Client: The target is a RidA family protein from Nocardiaceae: MNIDRRITLPQVRAADRMCGTTPGLRVGPFVYVSGVVGTLDDGSLVAEDAGTQARQALANAIAVVNQLGGSAADVVRTRVYLASMDDVAAVASAHQAVFGDHLPSCGAFVQVAGLYRGARVEIECDAVVIA

The starting nanobody, numbered sequentially along its chain, is: QVKLEESGGGLVQAGGSLRLSCAASGSLSSFFYVGWFRQAPGKEREFVADIFIETNGTYYADSVKGRFTIYRDNYKNTVYLQMNSLKPEDTAVYYCNAVGLLPPRHYWGQGTQVTVSS

Folding the sequences together gives this model.
Amino acid sequence: MNIDRRITLPQVRAADRMCGTTPGLRVGPFVYVSGVVGTLDDGSLVAEDAGTQARQALANAIAVVNQLGGSAADVVRTRVYLASMDDVAAVASAHQAVFGDHLPSCGAFVQVAGLYRGARVEIECDAVVIA
Amino acid sequence: QVKLEESGGGLVQAGGSLRLSCAASGSLSSFFYVGWFRQAPGKEREFVADIFIETNGTYYADSVKGRFTIYRDNYKNTVYLQMNSLKPEDTAVYYCNAVGLLPPRHYWGQGTQVTVSS
């Protein structure tokens, strides 16, 4: 692996500078996307319900994949963090709408004790872009 | 410049049907999602339904599942919302919404009024 082929997106989010993370990076064919919540451009959550938050978080995550030369079809793994398992059906439905039966990813849906800004869902993903 | 133009709103009796249209000024492939939100007087804007463009997957709010159907026509760059079994609670201004690719920014139409009388 050639380290000089590493592409790292700018730390445009305040949290990235605080934590030493990037929105995403690519090494060769491998794309890694940091956890995102369902925020709008102004940083506010798109809605109170978890399903709508999940659809926005997926768009935010896949936008990072797109910036790094991939698409939803290149996503191989999602990790879905839930504030409550009561939300799992709504979040899974949003996830299904993106990936479906044709482009399934590996995934995990895990409840955590809390999420940043009181979000109900946070999603990170990995992609593999094969030229 | 992204422009979204809604049509198809109006007044209908409870139990009736309407079809909303949202015509995009460009290709639908410029978006992650295209769909609909609605806002009743004195209430916050709420999600109704959308299509994830890359996979054609659909997602519905619980309040409209089984009654509303969203679909698209790529040749017309238009997304439709077929609303059946309408209830007075569906009365709202319906806004077309699209989420762009880079960045995933929201674009909004001007809204179309749907009024369901009892």

Consultant: All structures and outcomes here are computed predictions, and none is an assay measurement.

Client: What happens with Tyr33Trp/Tyr59Leu in the binder?

Consultant: It ranks far better than the start and becomes the working design. In CDR1, Trp33 keeps the tyrosine's packing and backbone hydrogen bond with target Arg55, and trades target Ala59 for Ala97 and Val98. In CDR2, Leu59 still meets target Ser93 and Ala94 but leaves Gly51. The larger indole plausibly covers nonpolar helix surface better, though neither substitution is tested alone.

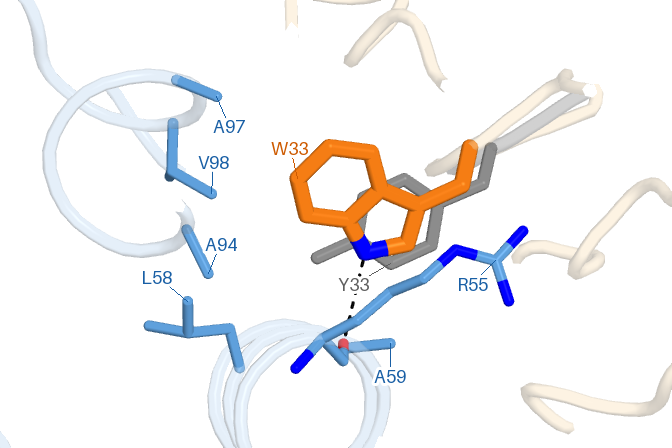
Tyr33Trp among target Arg55, Ala59, Ala97 and Val98, with the old side chain gray, the new one orange and target residues blue. Here and below, any dashes link polar atoms that lie close in one sampled model; the text follows the consensus of the predictions, so the two can differ.

Client: How about Phe52Ala/Pro104Tyr/Arg105Tyr?

Consultant: This variant comes out far behind in the prediction, with no dependable binding arrangement. It removes the CDR2 ring lying against target Ile62, Ala72 and Val98, the CDR3 proline on target Ala59, Asn60 and Ala63, and a salt bridge to target Asp41. Any of these losses could matter.

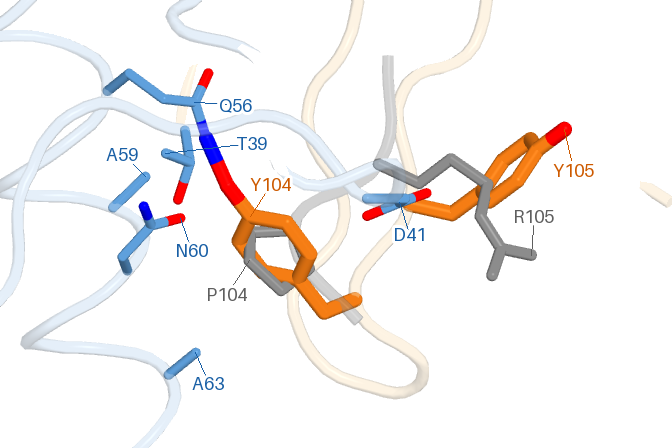
Pro104Tyr and Arg105Tyr near target Asp41, Gln56, Ala59 and Asn60.

Client: And Phe52Val/Thr55Trp/Arg105Thr?

Consultant: It also ranks far worse, and its placement is uncertain. The Phe52 ring and Arg105 salt bridge go again. So does Thr55 in CDR2, which hydrogen-bonds to the backbone of target Ala97 and Val98, where tryptophan may be too bulky.

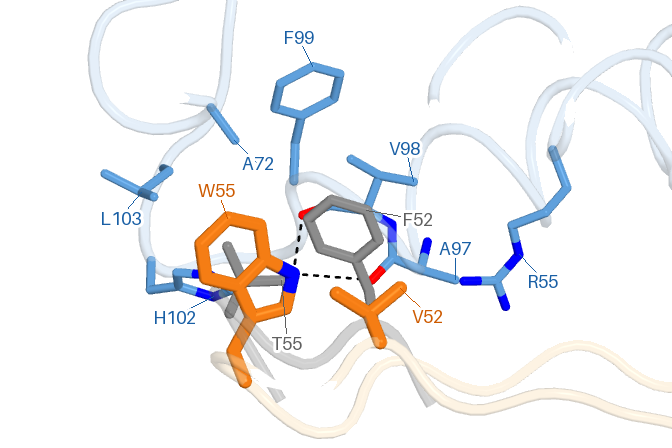
Thr55Trp and Phe52Val with target Ala72, Ala97, Val98 and His102.

Client: What does Leu102Asn/Pro104Thr do in CDR3?

Consultant: The pair is expected to help, and it joins the working design. Asn102 gives up the leucine's contact with target Gln67 and finds no stable partner. Thr104 moves to target Leu40 and Asp41, while binder Pro103 takes over from Pro104, hydrogen-bonding through its backbone to target Gln56 and resting on Ala59 and Asn60. The gain may come from this resettling of the loop.

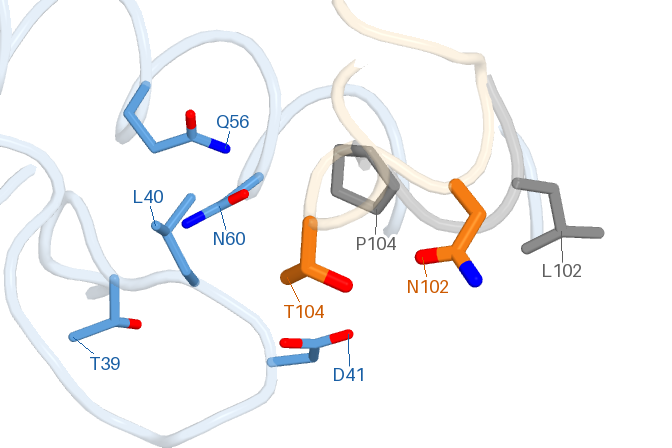
Pro104Thr and Leu102Asn near target Leu40, Asp41 and Gln56, with the old binder superimposed on the new pose.

Client: Where does Phe32Leu/Asp50Ser/Pro103Leu land?

Consultant: It ranks worse than the working design. Phe32 in CDR1 spans target Ala59, Ile62, Ala63 and Asn66, and leucine reaches only the first two. Ser50 in CDR2 offers target Arg55 a hydrogen bond in place of a salt bridge. Leu103 loses the bond to target Gln56, and binder Thr104 leaves target Leu40 and Asp41. The cost could be spread across all three loops.

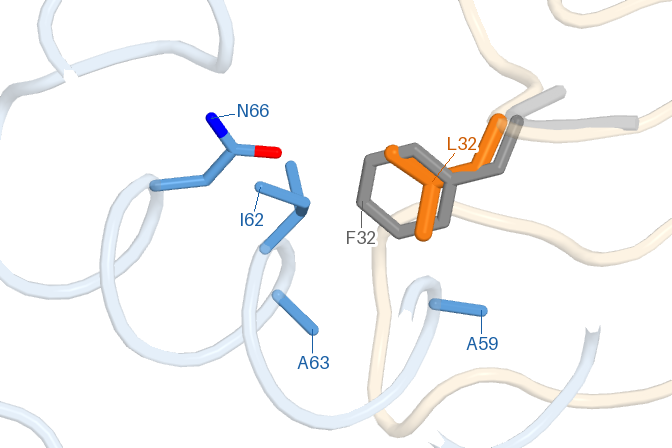
Phe32Leu beside target Ala59, Ile62, Ala63 and Asn66.

Client: What about Trp33Phe/Phe52Tyr/Pro103Gly?

Consultant: The variant is predicted to bind far more weakly. Phe33 has no side-chain donor, and it loses the bond to the backbone of target Arg55 along with the Ala97 contact. Tyr52 no longer reaches target Ile62, and nearby binder Glu54 lets go of target Ala72. Gly103 keeps the backbone bond to target Gln56 but not the proline's packing.

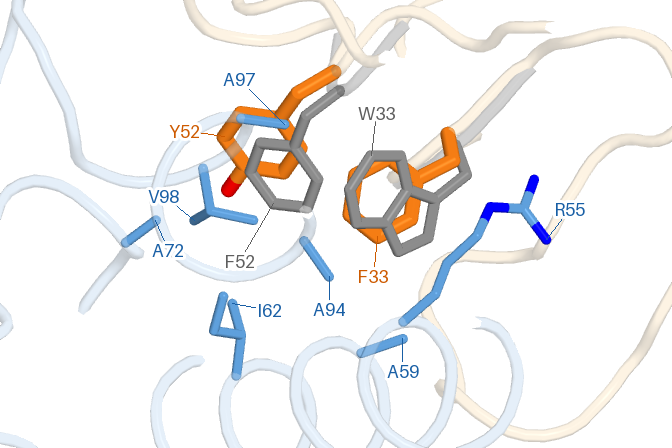
Trp33Phe and Phe52Tyr among target Arg55, Ile62, Ala72, Ala97 and Val98.

Client: How does Asp50Asn/Thr58Ile fare?

Consultant: It comes out behind in the prediction. Asn50 is close to aspartate in shape but neutral, so the salt bridge to target Arg55 becomes a hydrogen bond. Position 58 in CDR2 only grazes target Ala97 with either residue. The binder shifts, with Phe32 leaving target Ala63 and Asn66 and Trp33 losing its hydrogen bond. The missing charge is the likelier cause.

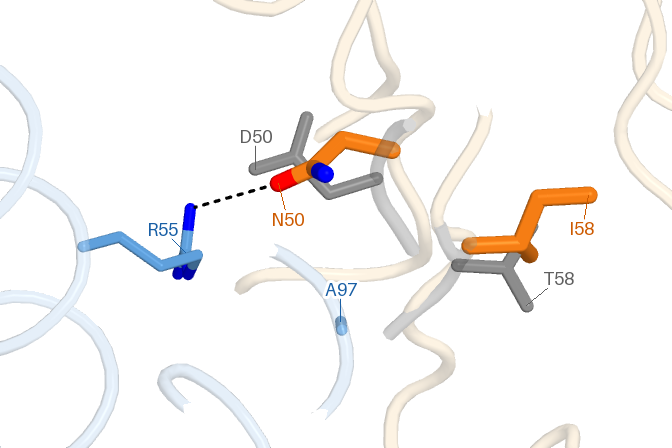
Asp50Asn and Thr58Ile with target Arg55 and Ala97.

Client: And Phe52Val/Thr58Phe?

Consultant: These are expected to hurt a great deal. Val52 touches target Ala97 and Val98 but loses Ile62 and Ala72, while the new ring at 58 hardly meets the target. Binder Phe32 again slips off target Ala63 and Asn66, and Trp33 loses its hydrogen bond. Valine seems too small to stand in for the ring.

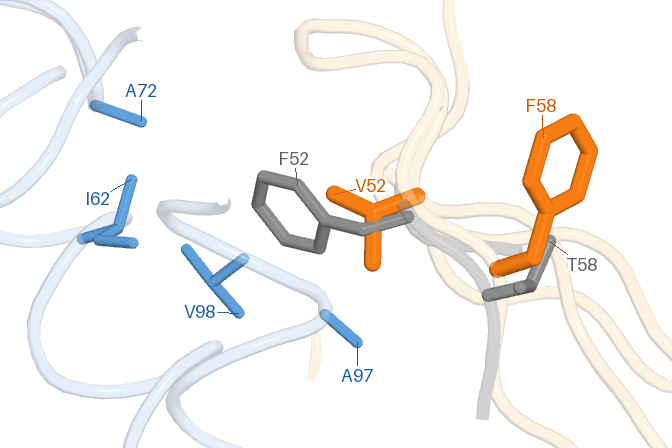
Phe52Val and Thr58Phe near target Ile62, Ala72, Ala97 and Val98.

Client: What comes of Trp33Met/Thr55Met/Val99Trp?

Consultant: It ranks far worse. Met33 lies against target Arg55 and Ala59, without the indole's hydrogen bond or its reach to Ala97 and Val98. Met55 swaps the threonine's hydrogen bonds for packing on target Ala72, Ala73 and Leu103. In CDR3, Trp99 firms up a faint contact with target Ala59. The binder shifts, and the new nonpolar contacts apparently fail to repay what is lost.

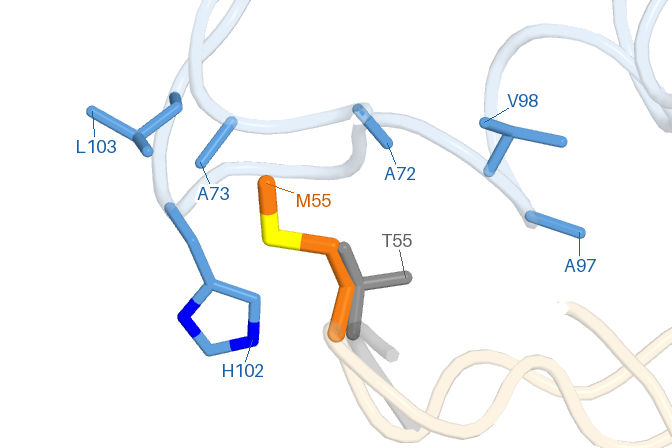
Thr55Met among target Ala72, Ala73, Ala97, Val98 and Leu103.

Client: Next is Phe32Tyr/Gly57Ala/Thr104Phe.

Consultant: The prediction puts it far behind and cannot place it reliably. Tyr32 adds a hydroxyl to a ring that lay along the target helix from Ala59 to Asn66. Ala57 adds a methyl where CDR2 skims target Ala97, and Phe104 puts a large ring where threonine met target Leu40 and Asp41. Crowding is possible, but there are no trustworthy contacts to show it.

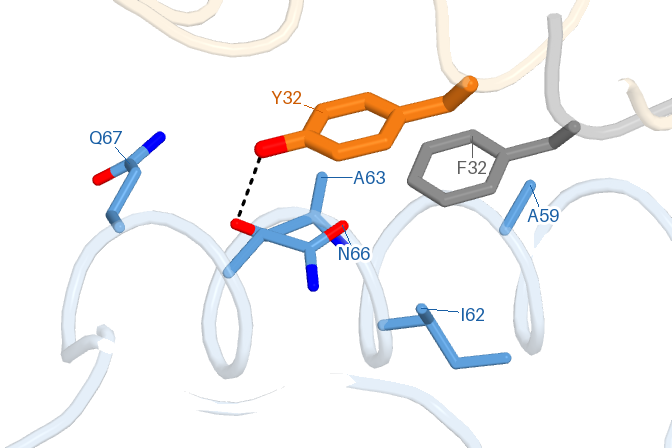
Phe32Tyr beside target Ala59, Ile62, Ala63 and Asn66.

Client: What about Phe32Leu/Phe52Thr/Pro103Leu?

Consultant: It ranks far worse, with no convincing fit to the target. Both rings that meet target Ile62 are gone, as is the proline next to target Gln56. The same two leucines did less harm alongside Asp50Ser, which points toward Phe52Thr as an added burden, without proving it.

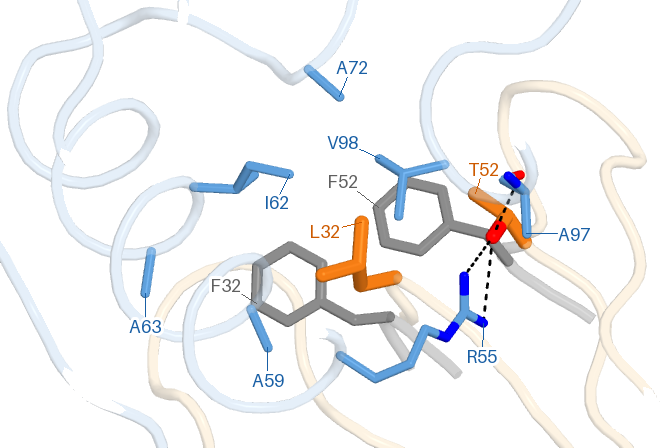
Phe32Leu and Phe52Thr with target Ala59, Ile62, Ala72 and Val98.

Client: And Phe32Trp/Gly57Tyr?

Consultant: Binding is predicted to be far weaker, and no reliable complex emerges. Tryptophan may not fit where Phe32 lay over target Ile62 and Ala63. Alternatively, the glycine near target Ala97 may allow a loop shape that tyrosine cannot adopt. The pair does not separate these explanations.

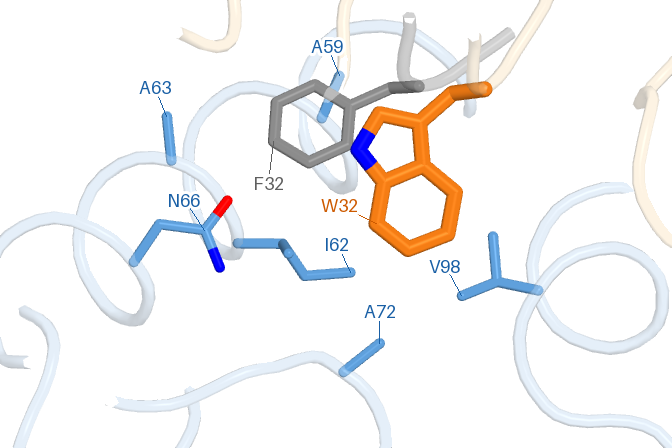
Phe32Trp near target Ala59, Ile62, Ala63 and Asn66.

Client: How does Phe32Ser/Phe52Leu/Asn97Arg compare?

Consultant: It falls far behind in the prediction, with its position on the target unresolved. Both phenylalanines around target Ile62 give way to smaller side chains. Binder Asn97, at the base of CDR3, hydrogen-bonds to target Arg55, so arginine there could also set two positive charges against each other.

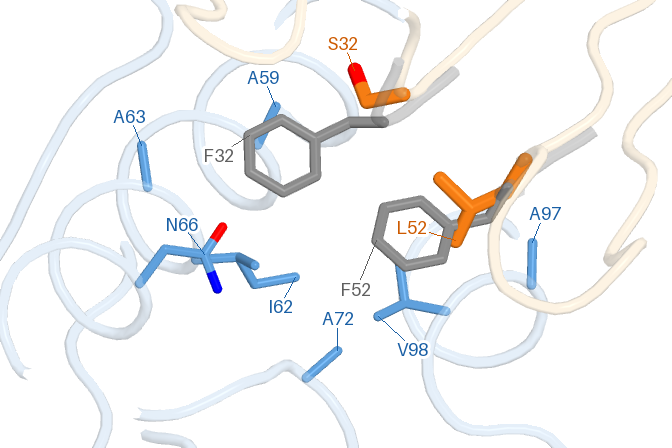
Phe52Leu and Phe32Ser among target Ile62, Ala63, Ala72 and Val98.

Client: What happens with Phe52Tyr/Leu101Ile/Pro103Gly?

Consultant: It ranks worse. Tyr52 meets target Ala97 and Val98 but leaves Ile62 and Ala72. In CDR3, Ile101 turns a glancing contact into a backbone hydrogen bond with target Asn66, though binder Phe32 loses that residue and Gly103 loses target Gln56. Both variants with Tyr52 miss target Ile62, suggesting that the hydroxyl suits this nonpolar spot poorly.

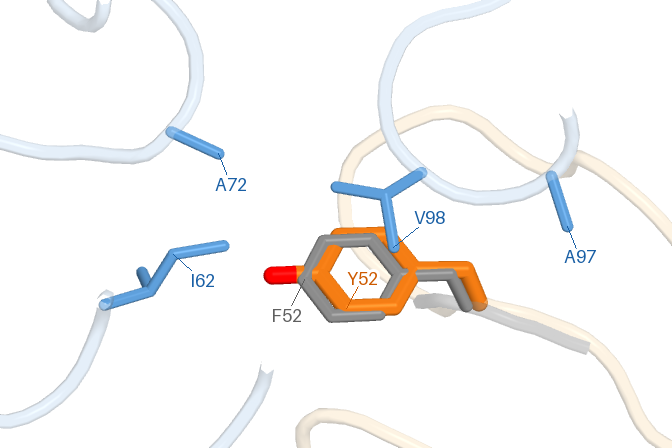
Phe52Tyr with target Ile62, Ala72, Ala97 and Val98.

Client: And Asn56Gly/Leu59Tyr/Pro103Gly?

Consultant: This variant comes out ahead in the prediction and becomes the working design. The restored Tyr59 adds target Ala97 to the leucine's Ser93 and Ala94, and binder Trp33 gains target Leu58 and Ala94. Gly103 sheds the proline's packing but keeps the backbone bond to target Gln56. Position 56 in CDR2 has no lasting contact before or after, so any effect is presumably through loop shape. Closer aromatic packing may explain the gain, but no substitution is isolated.

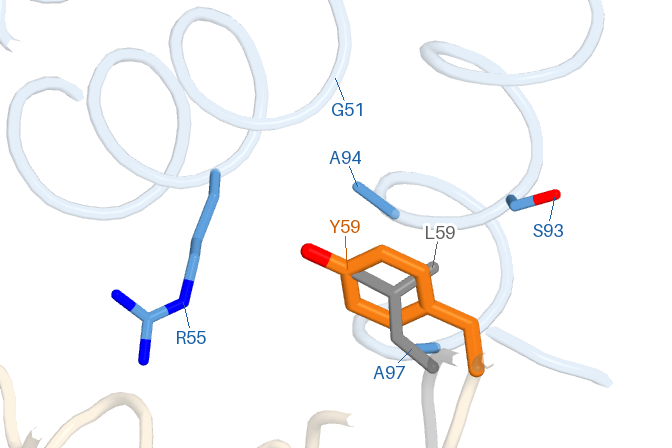
Leu59Tyr beside target Arg55, Ser93, Ala94 and Ala97.

Client: What does Phe32Asn/Asp50Phe/Phe52Asn do?

Consultant: It is expected to hurt badly, and it yields no credible arrangement. Polar amides replace the two rings on the nonpolar surface around target Ile62, while a ring replaces the charge paired with target Arg55. The chemistry looks mismatched at all three positions.

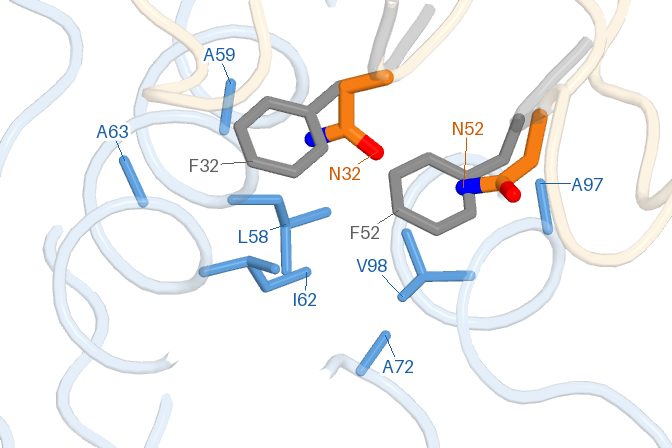
Phe32Asn and Phe52Asn near target Ala59, Ile62, Ala72 and Val98, with the variant superimposed on the earlier design's pose.

Client: How about Asp50Leu/Thr55Ile?

Consultant: It ranks far worse, again without a dependable placement. Leucine cannot form the salt bridge to target Arg55. Isoleucine keeps threonine's branching but lacks the hydroxyl that probably serves the backbone of target Ala97 and Val98. Both changes could leave polar target groups without partners.

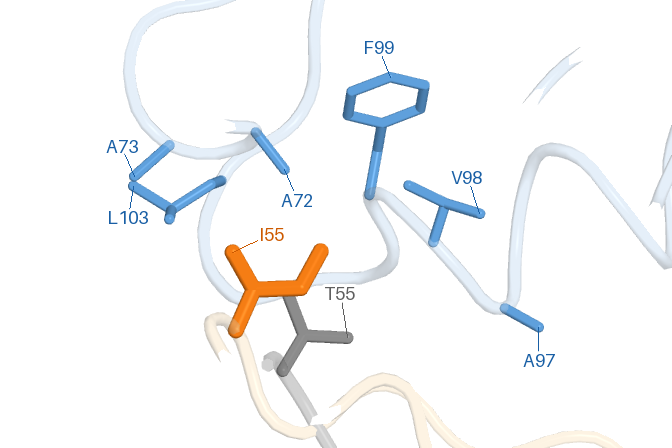
Thr55Ile with target Ala72, Ala97, Val98 and Leu103.

Client: And Glu54Thr/Gly103Asp?

Consultant: The pair is predicted to bind far more weakly. Glu54 in CDR2 hydrogen-bonds to target Ser71 and the backbone of Ala72 and Ala73, and the shorter threonine holds none of these. Asp103 loses the bond to target Gln56 and brushes target Asp41, a like charge. Binder Trp33 also loses its hydrogen bond, and new contacts from binder Tyr59 evidently do not compensate.

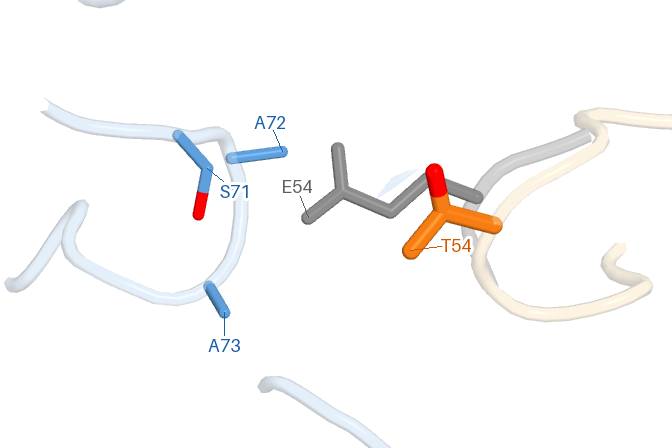
Glu54Thr beside target Ser71, Ala72 and Ala73.

Client: Which design is best overall?

Consultant: It is the working design carrying Tyr33Trp/Asn56Gly/Leu102Asn/Pro103Gly/Pro104Thr, with position 59 back to tyrosine. It ranks far better than the start, and its interface is predicted with confidence.

Its sequence is: QVKLEESGGGLVQAGGSLRLSCAASGSLSSFFWVGWFRQAPGKEREFVADIFIETGGTYYADSVKGRFTIYRDNYKNTVYLQMNSLKPEDTAVYYCNAVGLNGTRHYWGQGTQVTVSS

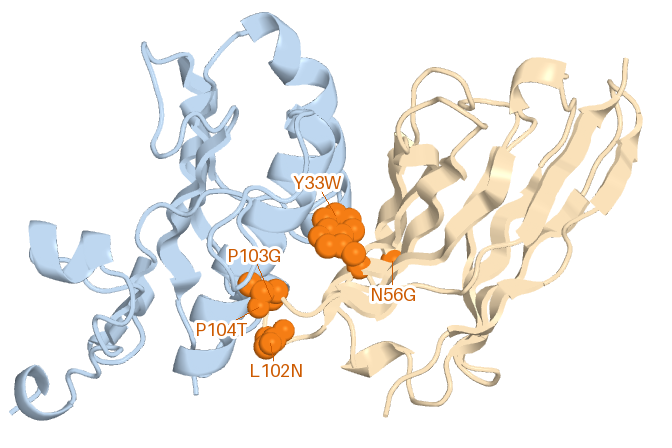
The whole final complex, with the target pale blue, the binder pale orange and side chains that differ from the start as orange spheres.

Client: So what does this target want from a binder?

Consultant: The predictions favor aromatic rings on its alanine-rich helices. Binder Phe32 and Phe52 share target Ile62, and every variant replacing either ranks worse, although always with other substitutions present. Binder Trp33 reaches from target Arg55 and Leu58 to Ala94, Ala97 and Val98, with binder Tyr59 alongside. Leucine at 59 also appears in improved designs.

Around those rings, the predictions favor specific polar partners. Target Arg55 takes a negative charge from binder Asp50 and a hydrogen bond from binder Asn97. Binder Glu54 bonds to target Ser71, Ala72 and Ala73, and binder Thr55 to the backbone of target Ala97 and Val98. In CDR3, glycine or proline at 103 can keep a backbone bond to target Gln56, while Thr104 and His106 meet target Leu40, with hydrogen bonds to Asp41 and Gln56 respectively.

As far as combined substitutions can show, the things to avoid are shrinking or enlarging the rings at 32 and 52, replacing Trp33 with something smaller, neutralizing Asp50, shortening Glu54, making position 55 nonpolar, adding a side chain at Gly57, and putting leucine or aspartate at 103.